Q: The target is a DUF5062 domain-containing protein from Gammaproteobacteria: MKKIKHEAQLLKKALQIGEQYARKRGFATFDEGTSNKVKIECIYRLLVEDKVLVPLAVDKEDGPNMKHKLVLWIHKQLPEGHPLLQD

The starting antibody Fv, numbered sequentially along each chain, is: VH: EVQLVESGAEVKKPGASVKVSCKASGYTFTGYNIHWVRQAPGQRLEWMGWINPDEGLTKYSQKFQDRVTITRDTSASTAYMELSSLRSEDTAIYYCARLQLKFSSYSPYGATIYETYWGQGTLVTVSS VL: QSALTQPASVSGSPGQSITISCTGTSSDNLSKRAVSWFQQHPGKAPKLMLYDDSKRPSGVSSRFSGSKSGNTASLTISGLQAEDEADYYCSSINFSGEMVFGGGTKLTVL

Predicted complex (target, then binder):
Amino acid sequence: MKKIKHEAQLLKKALQIGEQYARKRGFATFDEGTSNKVKIECIYRLLVEDKVLVPLAVDKEDGPNMKHKLVLWIHKQLPEGHPLLQD
Amino acid sequence: EVQLVESGAEVKKPGASVKVSCKASGYTFTGYNIHWVRQAPGQRLEWMGWINPDEGLTKYSQKFQDRVTITRDTSASTAYMELSSLRSEDTAIYYCARLQLKFSSYSPYGATIYETYWGQGTLVTVSS
Amino acid sequence: QSALTQPASVSGSPGQSITISCTGTSSDNLSKRAVSWFQQHPGKAPKLMLYDDSKRPSGVSSRFSGSKSGNTASLTISGLQAEDEADYYCSSINFSGEMVFGGGTKLTVL
């Protein structure tokens, strides 16, 4: 996997936008105390089900790779020159 | 108090269409999705689809997607379900429901409905 | 349009416990899905009794409990009362909000 600058901030944004996406599909916010690992997987699977993301291969479908997919999902949506895209 | 009040019973002939309304009160209408579920006499419940009233986004059951249209009027806090090309097997009670979802606490592959509010049901009878 | 499998009917006497089973399909394997249970009295809309396999909504009696083992979920009603006589449906829902229901079980209280 290629390392992406600002991965933690991109993940935070991906989870925020992913929760907004889920809310529009009728989901409540996550319960307090829900781990980021669980949030990542739930949002990833929702986006795959809605065909927003191309699914990972079965042998590559793990926590780190799902996280990376969400980070890329947001990275591709940011306008050129955005601070989170800068080195 | 959350309430969903549906329109009155309908009698239709085969080939016609029916449009059932669902007026919501006691909450912010655009904040929650509305589902439609029907039940033929003596049969199980069948999910037909949902609408997000804020954006008008819909999802339909594969069984009904060619004949059902779900809409809303946000100024009237009302959702609608229209079923076309009616057949006798479409005779059923049609429910609107506010079904609140969340991700399962126990299964990362699961979604669950944790809170529901239902309309009183609308009987649609299709006969010659 | 697959359905979850439930027994057509079950019966019990007041004060007893009864269990209603719900078995998934290949497309709706319940080991990977959360299960909800609905109670429906004649002429009434369904009422949510359990969600997320075993959680009770506010206002639902602790006499109603749920469990799941593999592809089979169970609703147990203890201290059976006449008012428990109703139809009971299990259901699952996918991430797209599409629901599948079981065929229903008529509970008779003798």

A: Every structure here is computed, and every verdict on binding comes from a prediction of the interface, not a measurement.

Q: What does L:S96K do in CDR-L3?

A: It ranks lower than the starting design, which remains the parent. The serine hydrogen-bonds to target D50, whereas the lysine lies against target E49. A positive charge looks suited to this acidic patch, but no salt bridge forms, so the long side chain may simply fit poorly.

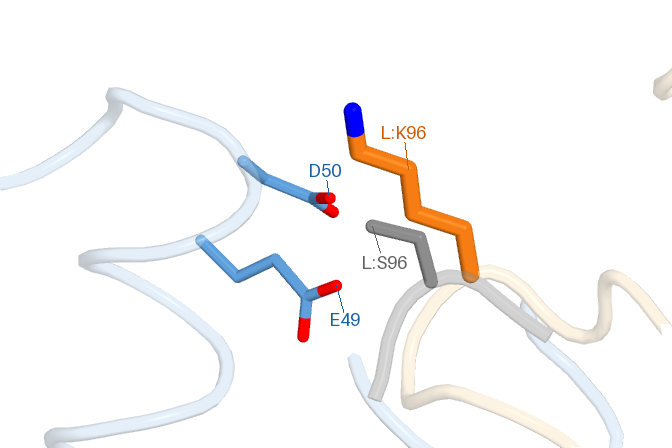
L:S96K is shown near target E49 and D50, with the old side chain gray, the new one orange and target residues blue. Only one of the repeated predictions is pictured each time, with dashes for its possible hydrogen bonds; the description keeps to bonds found in a majority of the models.

Q: How does H:L101Y/H:T112I/L:F95L/L:G97L fare, across CDR-H3 and CDR-L3?

A: This mutant ranks higher and becomes the parent. L:L95 keeps the phenylalanine's contacts with target R45 and L46 and trades E49 for F27, which L:L97 also reaches where glycine made no steady contact. H:Y101 rests on target G26 and keeps the backbone hydrogen bond to A28, while position H:112 stays off the target. Better hydrophobic cover of F27 may outweigh a lost salt bridge between H:E55 and target K24, though no single substitution can be credited.

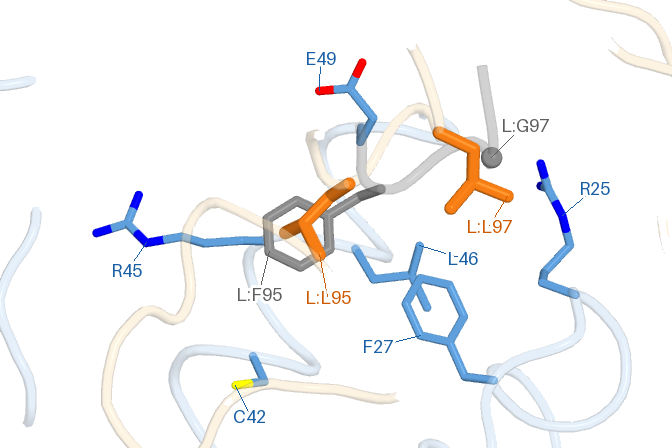
L:F95L and L:G97L are shown with target R25, F27, C42, R45, L46 and E49.

Q: What about H:N33E/H:Y101T/L:L95I/L:S96R, which extends to CDR-H1?

A: It ranks far lower. Isoleucine at L:95 loses the leucine's packing on target F27 and L46, and arginine at L:96 gives up the serine's hydrogen bond, which in this parent goes to E49. H:T101 keeps the backbone bond to A28, and H:E33 only grazes R25 and G26. L:L97 also leaves F27, so loosened light-chain packing is a plausible cause.

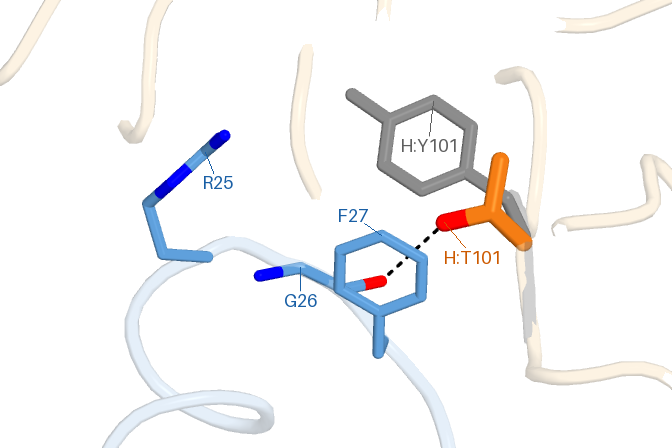
H:Y101T is shown with target R25, G26 and F27.

Q: And L:S96N alone?

A: It is predicted to be tolerated, and the parent stays. Asparagine still lies against target E49 but hydrogen-bonds to D50 instead. One small polar group seems to serve about as well as another beside these acids.

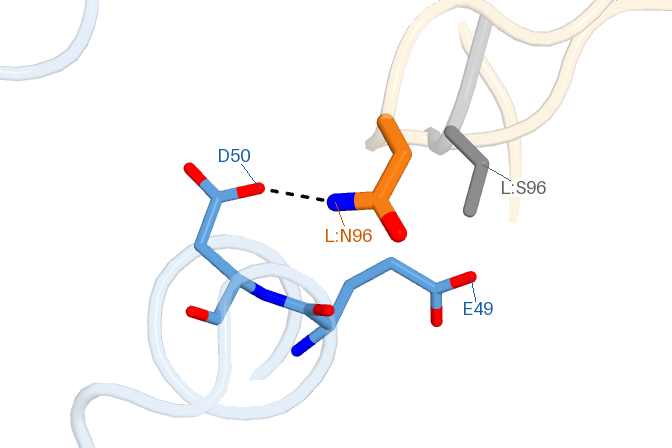
L:S96N is shown with target E49 and D50.

Q: What happens with H:N33D/H:Y101E/H:F103E/L:S96K?

A: The set is predicted to be severely damaging, and no reliable pose emerges. In the parent, H:F103 sits among target A22, F27, F30, C42 and L46. Burying a carboxylate in that hydrophobic pocket would probably be costly, but the other substitutions may contribute too.

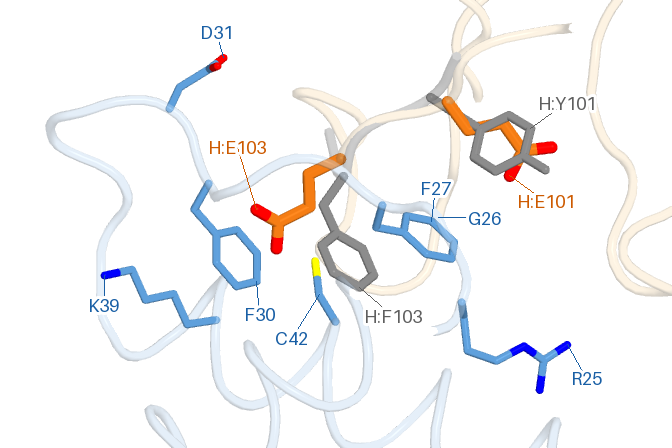
H:F103E and H:Y101E are overlaid on the parent's pose, near target residues including G26, F27, F30 and C42.

Q: How does H:F103Y compare?

A: It ranks level with the parent, which is kept. The tyrosine retains target F27 and C42 but exchanges A22, F30 and L46 for V38, E41 and R45, hydrogen-bonding to R45. The new polar contact may offset the lost hydrophobic ones.

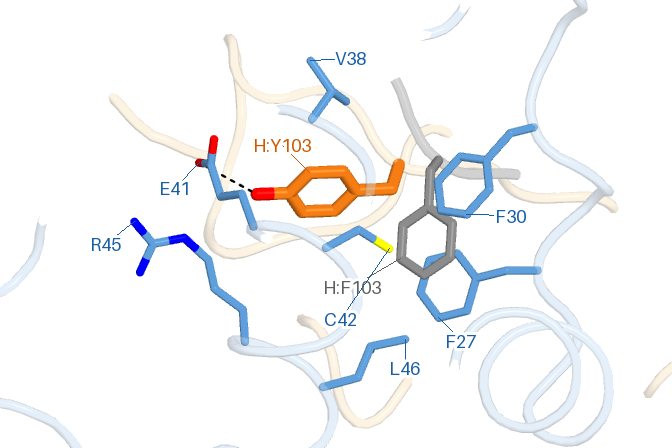
H:F103Y is shown with target F27, F30, V38, E41, C42, R45 and L46.

Q: What does H:Y101N do?

A: The ranking hardly moves, so it is not adopted. Asparagine loses the ring's contact with target G26 but preserves the backbone bond to A28. Meanwhile L:L97 reaches G26 and H:E55 regains its salt bridge to K24, which may compensate in this parent.

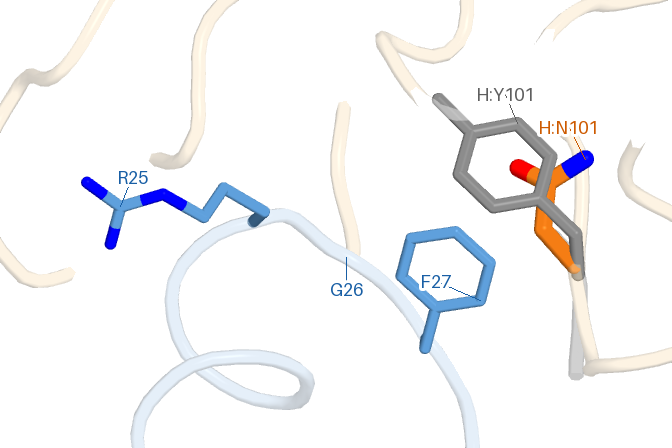
H:Y101N is shown with target R25, G26 and F27.

Q: And H:Y109R, further along CDR-H3?

A: This is predicted to be tolerated, without displacing the parent. The tyrosine lies against target R45 and hydrogen-bonds to it. Arginine keeps the packing and forms a salt bridge with target E61, but puts positive charge beside R45, so attraction and repulsion may cancel.

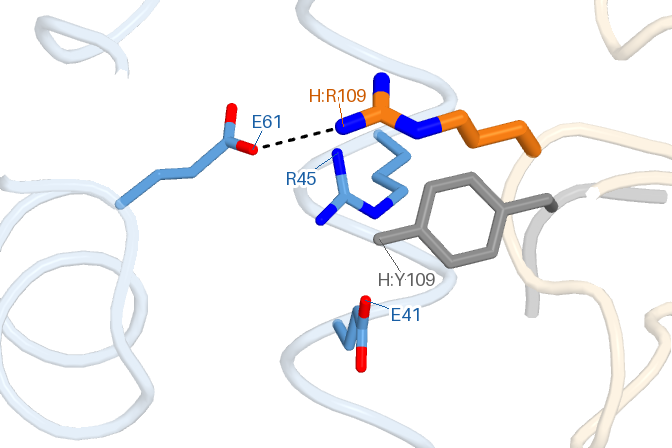
H:Y109R is shown with target E41, R45 and E61.

Q: What comes of L:L97Q?

A: It is predicted to be advantageous, and this mutant is the new parent. Glutamine keeps the leucine's contact with target F27 and adds R25. Elsewhere, H:N33 hydrogen-bonds to the K24 backbone, and salt bridges join H:E55 to K24 and H:K59 to D50. A polar-tipped side chain may suit this boundary between aromatic and charged residues, letting CDR-H1 and CDR-H2 settle closer.

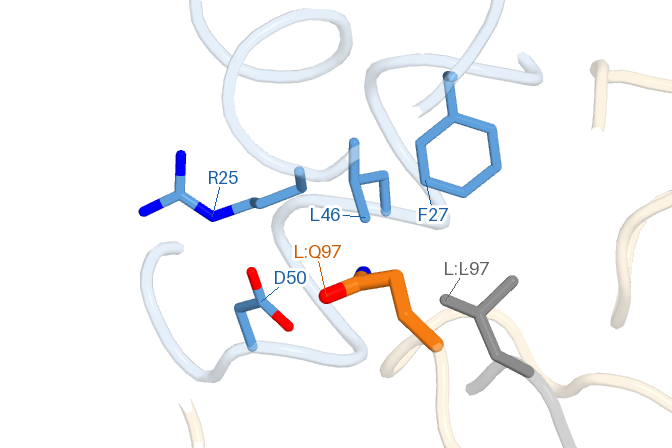
L:L97Q is shown with target R25, F27, L46 and D50.

Q: Does H:S104N change anything?

A: It ranks about the same and is not carried forward. Serine and asparagine both only brush target C42, so this CDR-H3 position probably contributes little directly.

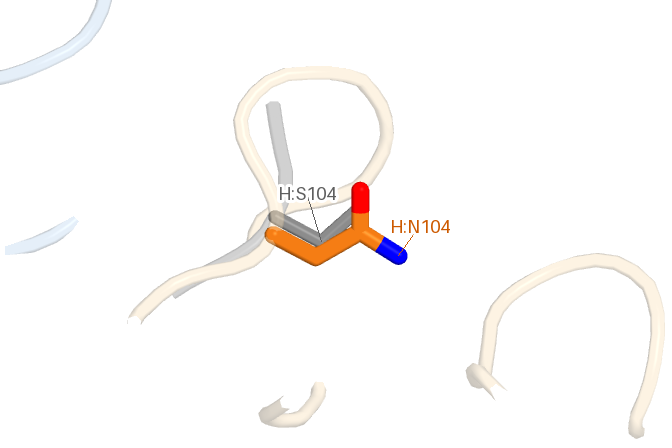
H:S104N is shown with no target residue close enough to be drawn.

Q: What about H:Y109S/H:Y114I/L:L95P/L:S96R?

A: This mutant ranks far below the parent. H:S109 loses the tyrosine's hold on target R45, H:I114 withdraws from A28, and L:P95 gives up F27 and R45. L:R96 scarcely reaches E49, and H:N33 and H:E55 let go of K24. Proline may also distort CDR-L3, but the losses cannot be weighed separately.

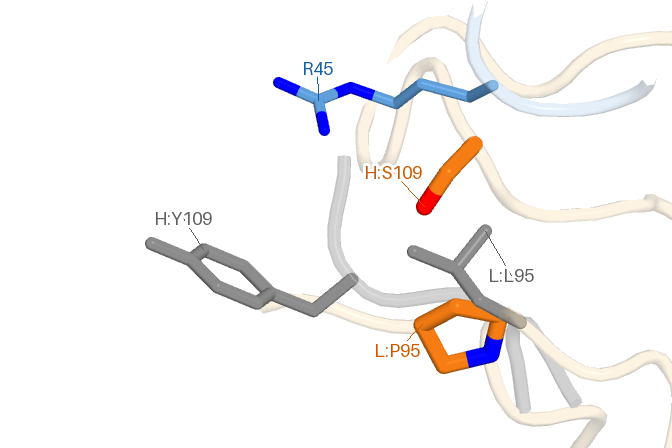
L:L95P and H:Y109S are shown near target R45, with the old binder laid onto the new pose.

Q: How does H:K102D fare in CDR-H3?

A: It is predicted to be strongly damaging. The lysine only skims target F27, A28 and D31, and the aspartate packs against A28. Reversing the charge near D31 may turn attraction into repulsion and shift the binder: H:W50 leaves R25, and the bonds from H:N33 to K24 and H:K59 to D50 disappear. A residue can matter with little direct contact.

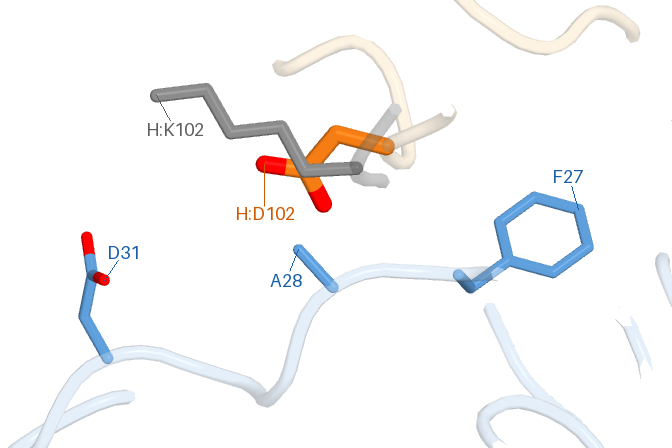
H:K102D is shown with target F27, A28 and D31.

Q: And H:E55D/H:Y109S/L:S96G/L:Q97L?

A: Together they are predicted to be tolerated, and the parent stands. The shorter H:D55 loses the salt bridge to target K24, H:S109 and L:G96 fall away from R45 and E49, and L:L97 keeps F27 but not R25. These losses do not explain the level result, especially as glutamine outranked leucine at L:97 earlier. They do suggest that some outer contacts are dispensable.

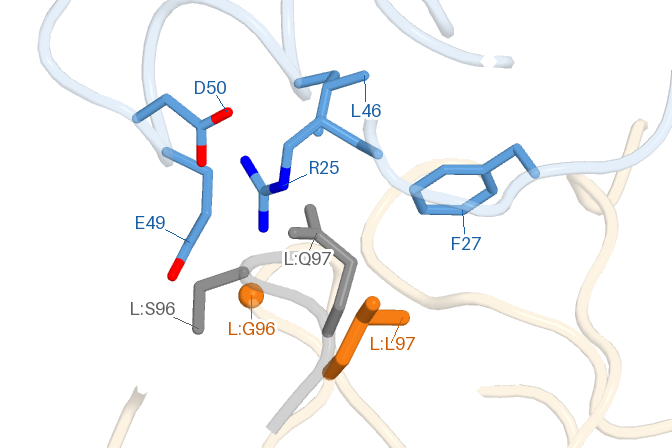
L:Q97L and L:S96G are shown with target R25, F27, L46, E49 and D50.

Q: What does H:Y101Q do?

A: It ranks much lower. In this parent the tyrosine lies along target R25, G26 and F27 and hydrogen-bonds to the R25 backbone. Glutamine retains only the backbone bond to A28, and L:Q97 stops packing on R25. Asparagine was tolerated in the earlier parent, where the ring touched less, so the tyrosine's value may depend on its neighbors.

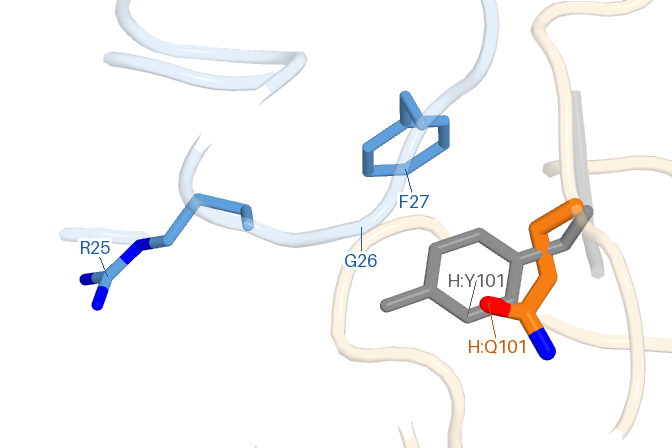
H:Y101Q is shown with target R25, G26 and F27.

Q: What about H:Y101F/H:K102F/H:P108A/L:S96I?

A: The predicted damage is large. H:F101 still covers target G26 and F27 but, lacking the hydroxyl, loses the bond to R25. H:F102 lies against A28 and removes the positive charge near D31. H:A108 moves closer to E41, and L:I96 stays on E49. Lost polar interactions may be responsible, though none is tested alone here.

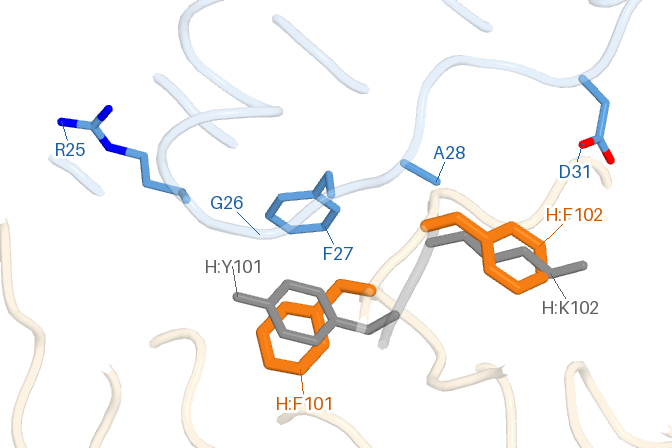
H:Y101F and H:K102F are shown with target R25, G26, F27, A28 and D31.

Q: How does H:W50E/H:F103L/L:L95Q/L:S96A turn out?

A: It ranks far lower. In CDR-H2, glutamate loses the tryptophan's packing on target R25 and forms no steady contact despite its opposite charge. H:L103 stays in the pocket but misses A22, L:Q95 leaves F27 and R45, and L:A96 leaves E49. Thinner packing at several sites is the likely explanation.

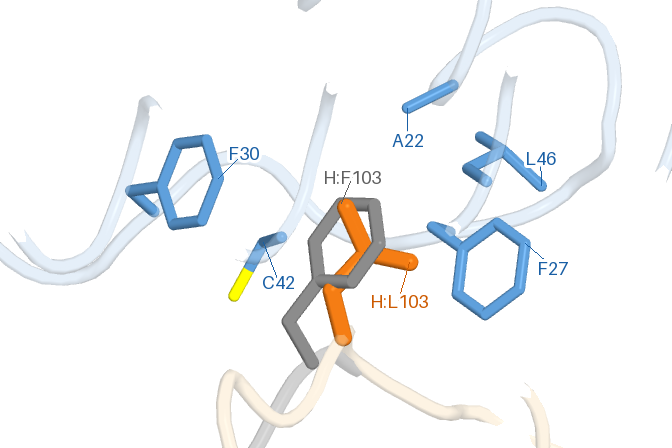
H:F103L is shown with target A22, F27, F30, C42 and L46.

Q: And H:L57F/H:Y101D/H:P108I/H:A111F?

A: This is predicted to be highly damaging, with no dependable pose from which to read new contacts. In the parent, H:A111 sits against target F27, where phenylalanine might crowd, and aspartate would remove the H:Y101 ring from the same loop. H:L57 and H:P108 are only marginal contacts. The cause remains uncertain.

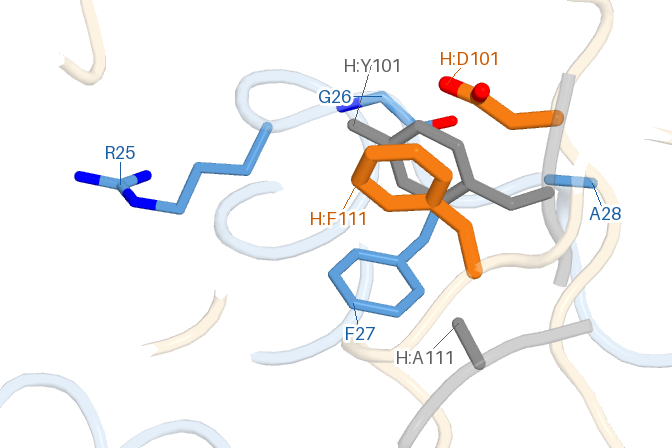
H:Y101D and H:A111F are overlaid on the parent's pose, with target R25, G26, F27 and A28.

Q: Which design is best overall?

A: The parent carrying H:L101Y/H:T112I/L:F95L/L:G97Q ranks far higher than the start and has a confident predicted interface. Its sequence is: VH: EVQLVESGAEVKKPGASVKVSCKASGYTFTGYNIHWVRQAPGQRLEWMGWINPDEGLTKYSQKFQDRVTITRDTSASTAYMELSSLRSEDTAIYYCARLQYKFSSYSPYGAIIYETYWGQGTLVTVSS VL: QSALTQPASVSGSPGQSITISCTGTSSDNLSKRAVSWFQQHPGKAPKLMLYDDSKRPSGVSSRFSGSKSGNTASLTISGLQAEDEADYYCSSINLSQEMVFGGGTKLTVL

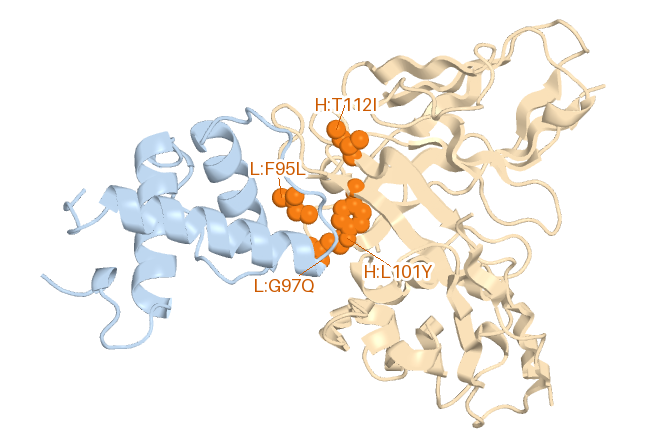
The whole final complex is shown with the target pale blue, the binder pale orange and side chains that differ from the start as orange spheres.

Q: What does this target want from a binder?

A: The predictions favor close packing around target F27. An aromatic residue at H:103 occupies the pocket beside F27 and C42, with phenylalanine and tyrosine about equal. H:Y101 lines the loop from R25 to A28 and bonds to its backbone. Leucine at L:95, glutamine at L:97 and the small H:A111 complete the cover, while H:W50 rests on R25 and H:N33 and H:N52 bond to the K24 backbone.

At the edges, the predictions favor lysine at H:102 and a small, uncharged residue at L:96, and allow more freedom at H:55, H:104 and H:109. They disfavor aspartate at H:102, glutamine at H:101 in the final background, and lysine at L:96. Acids at H:101 or H:103, arginine at L:96 and replacements of L:L95 also look best avoided, although those appear only in combinations that rank far lower.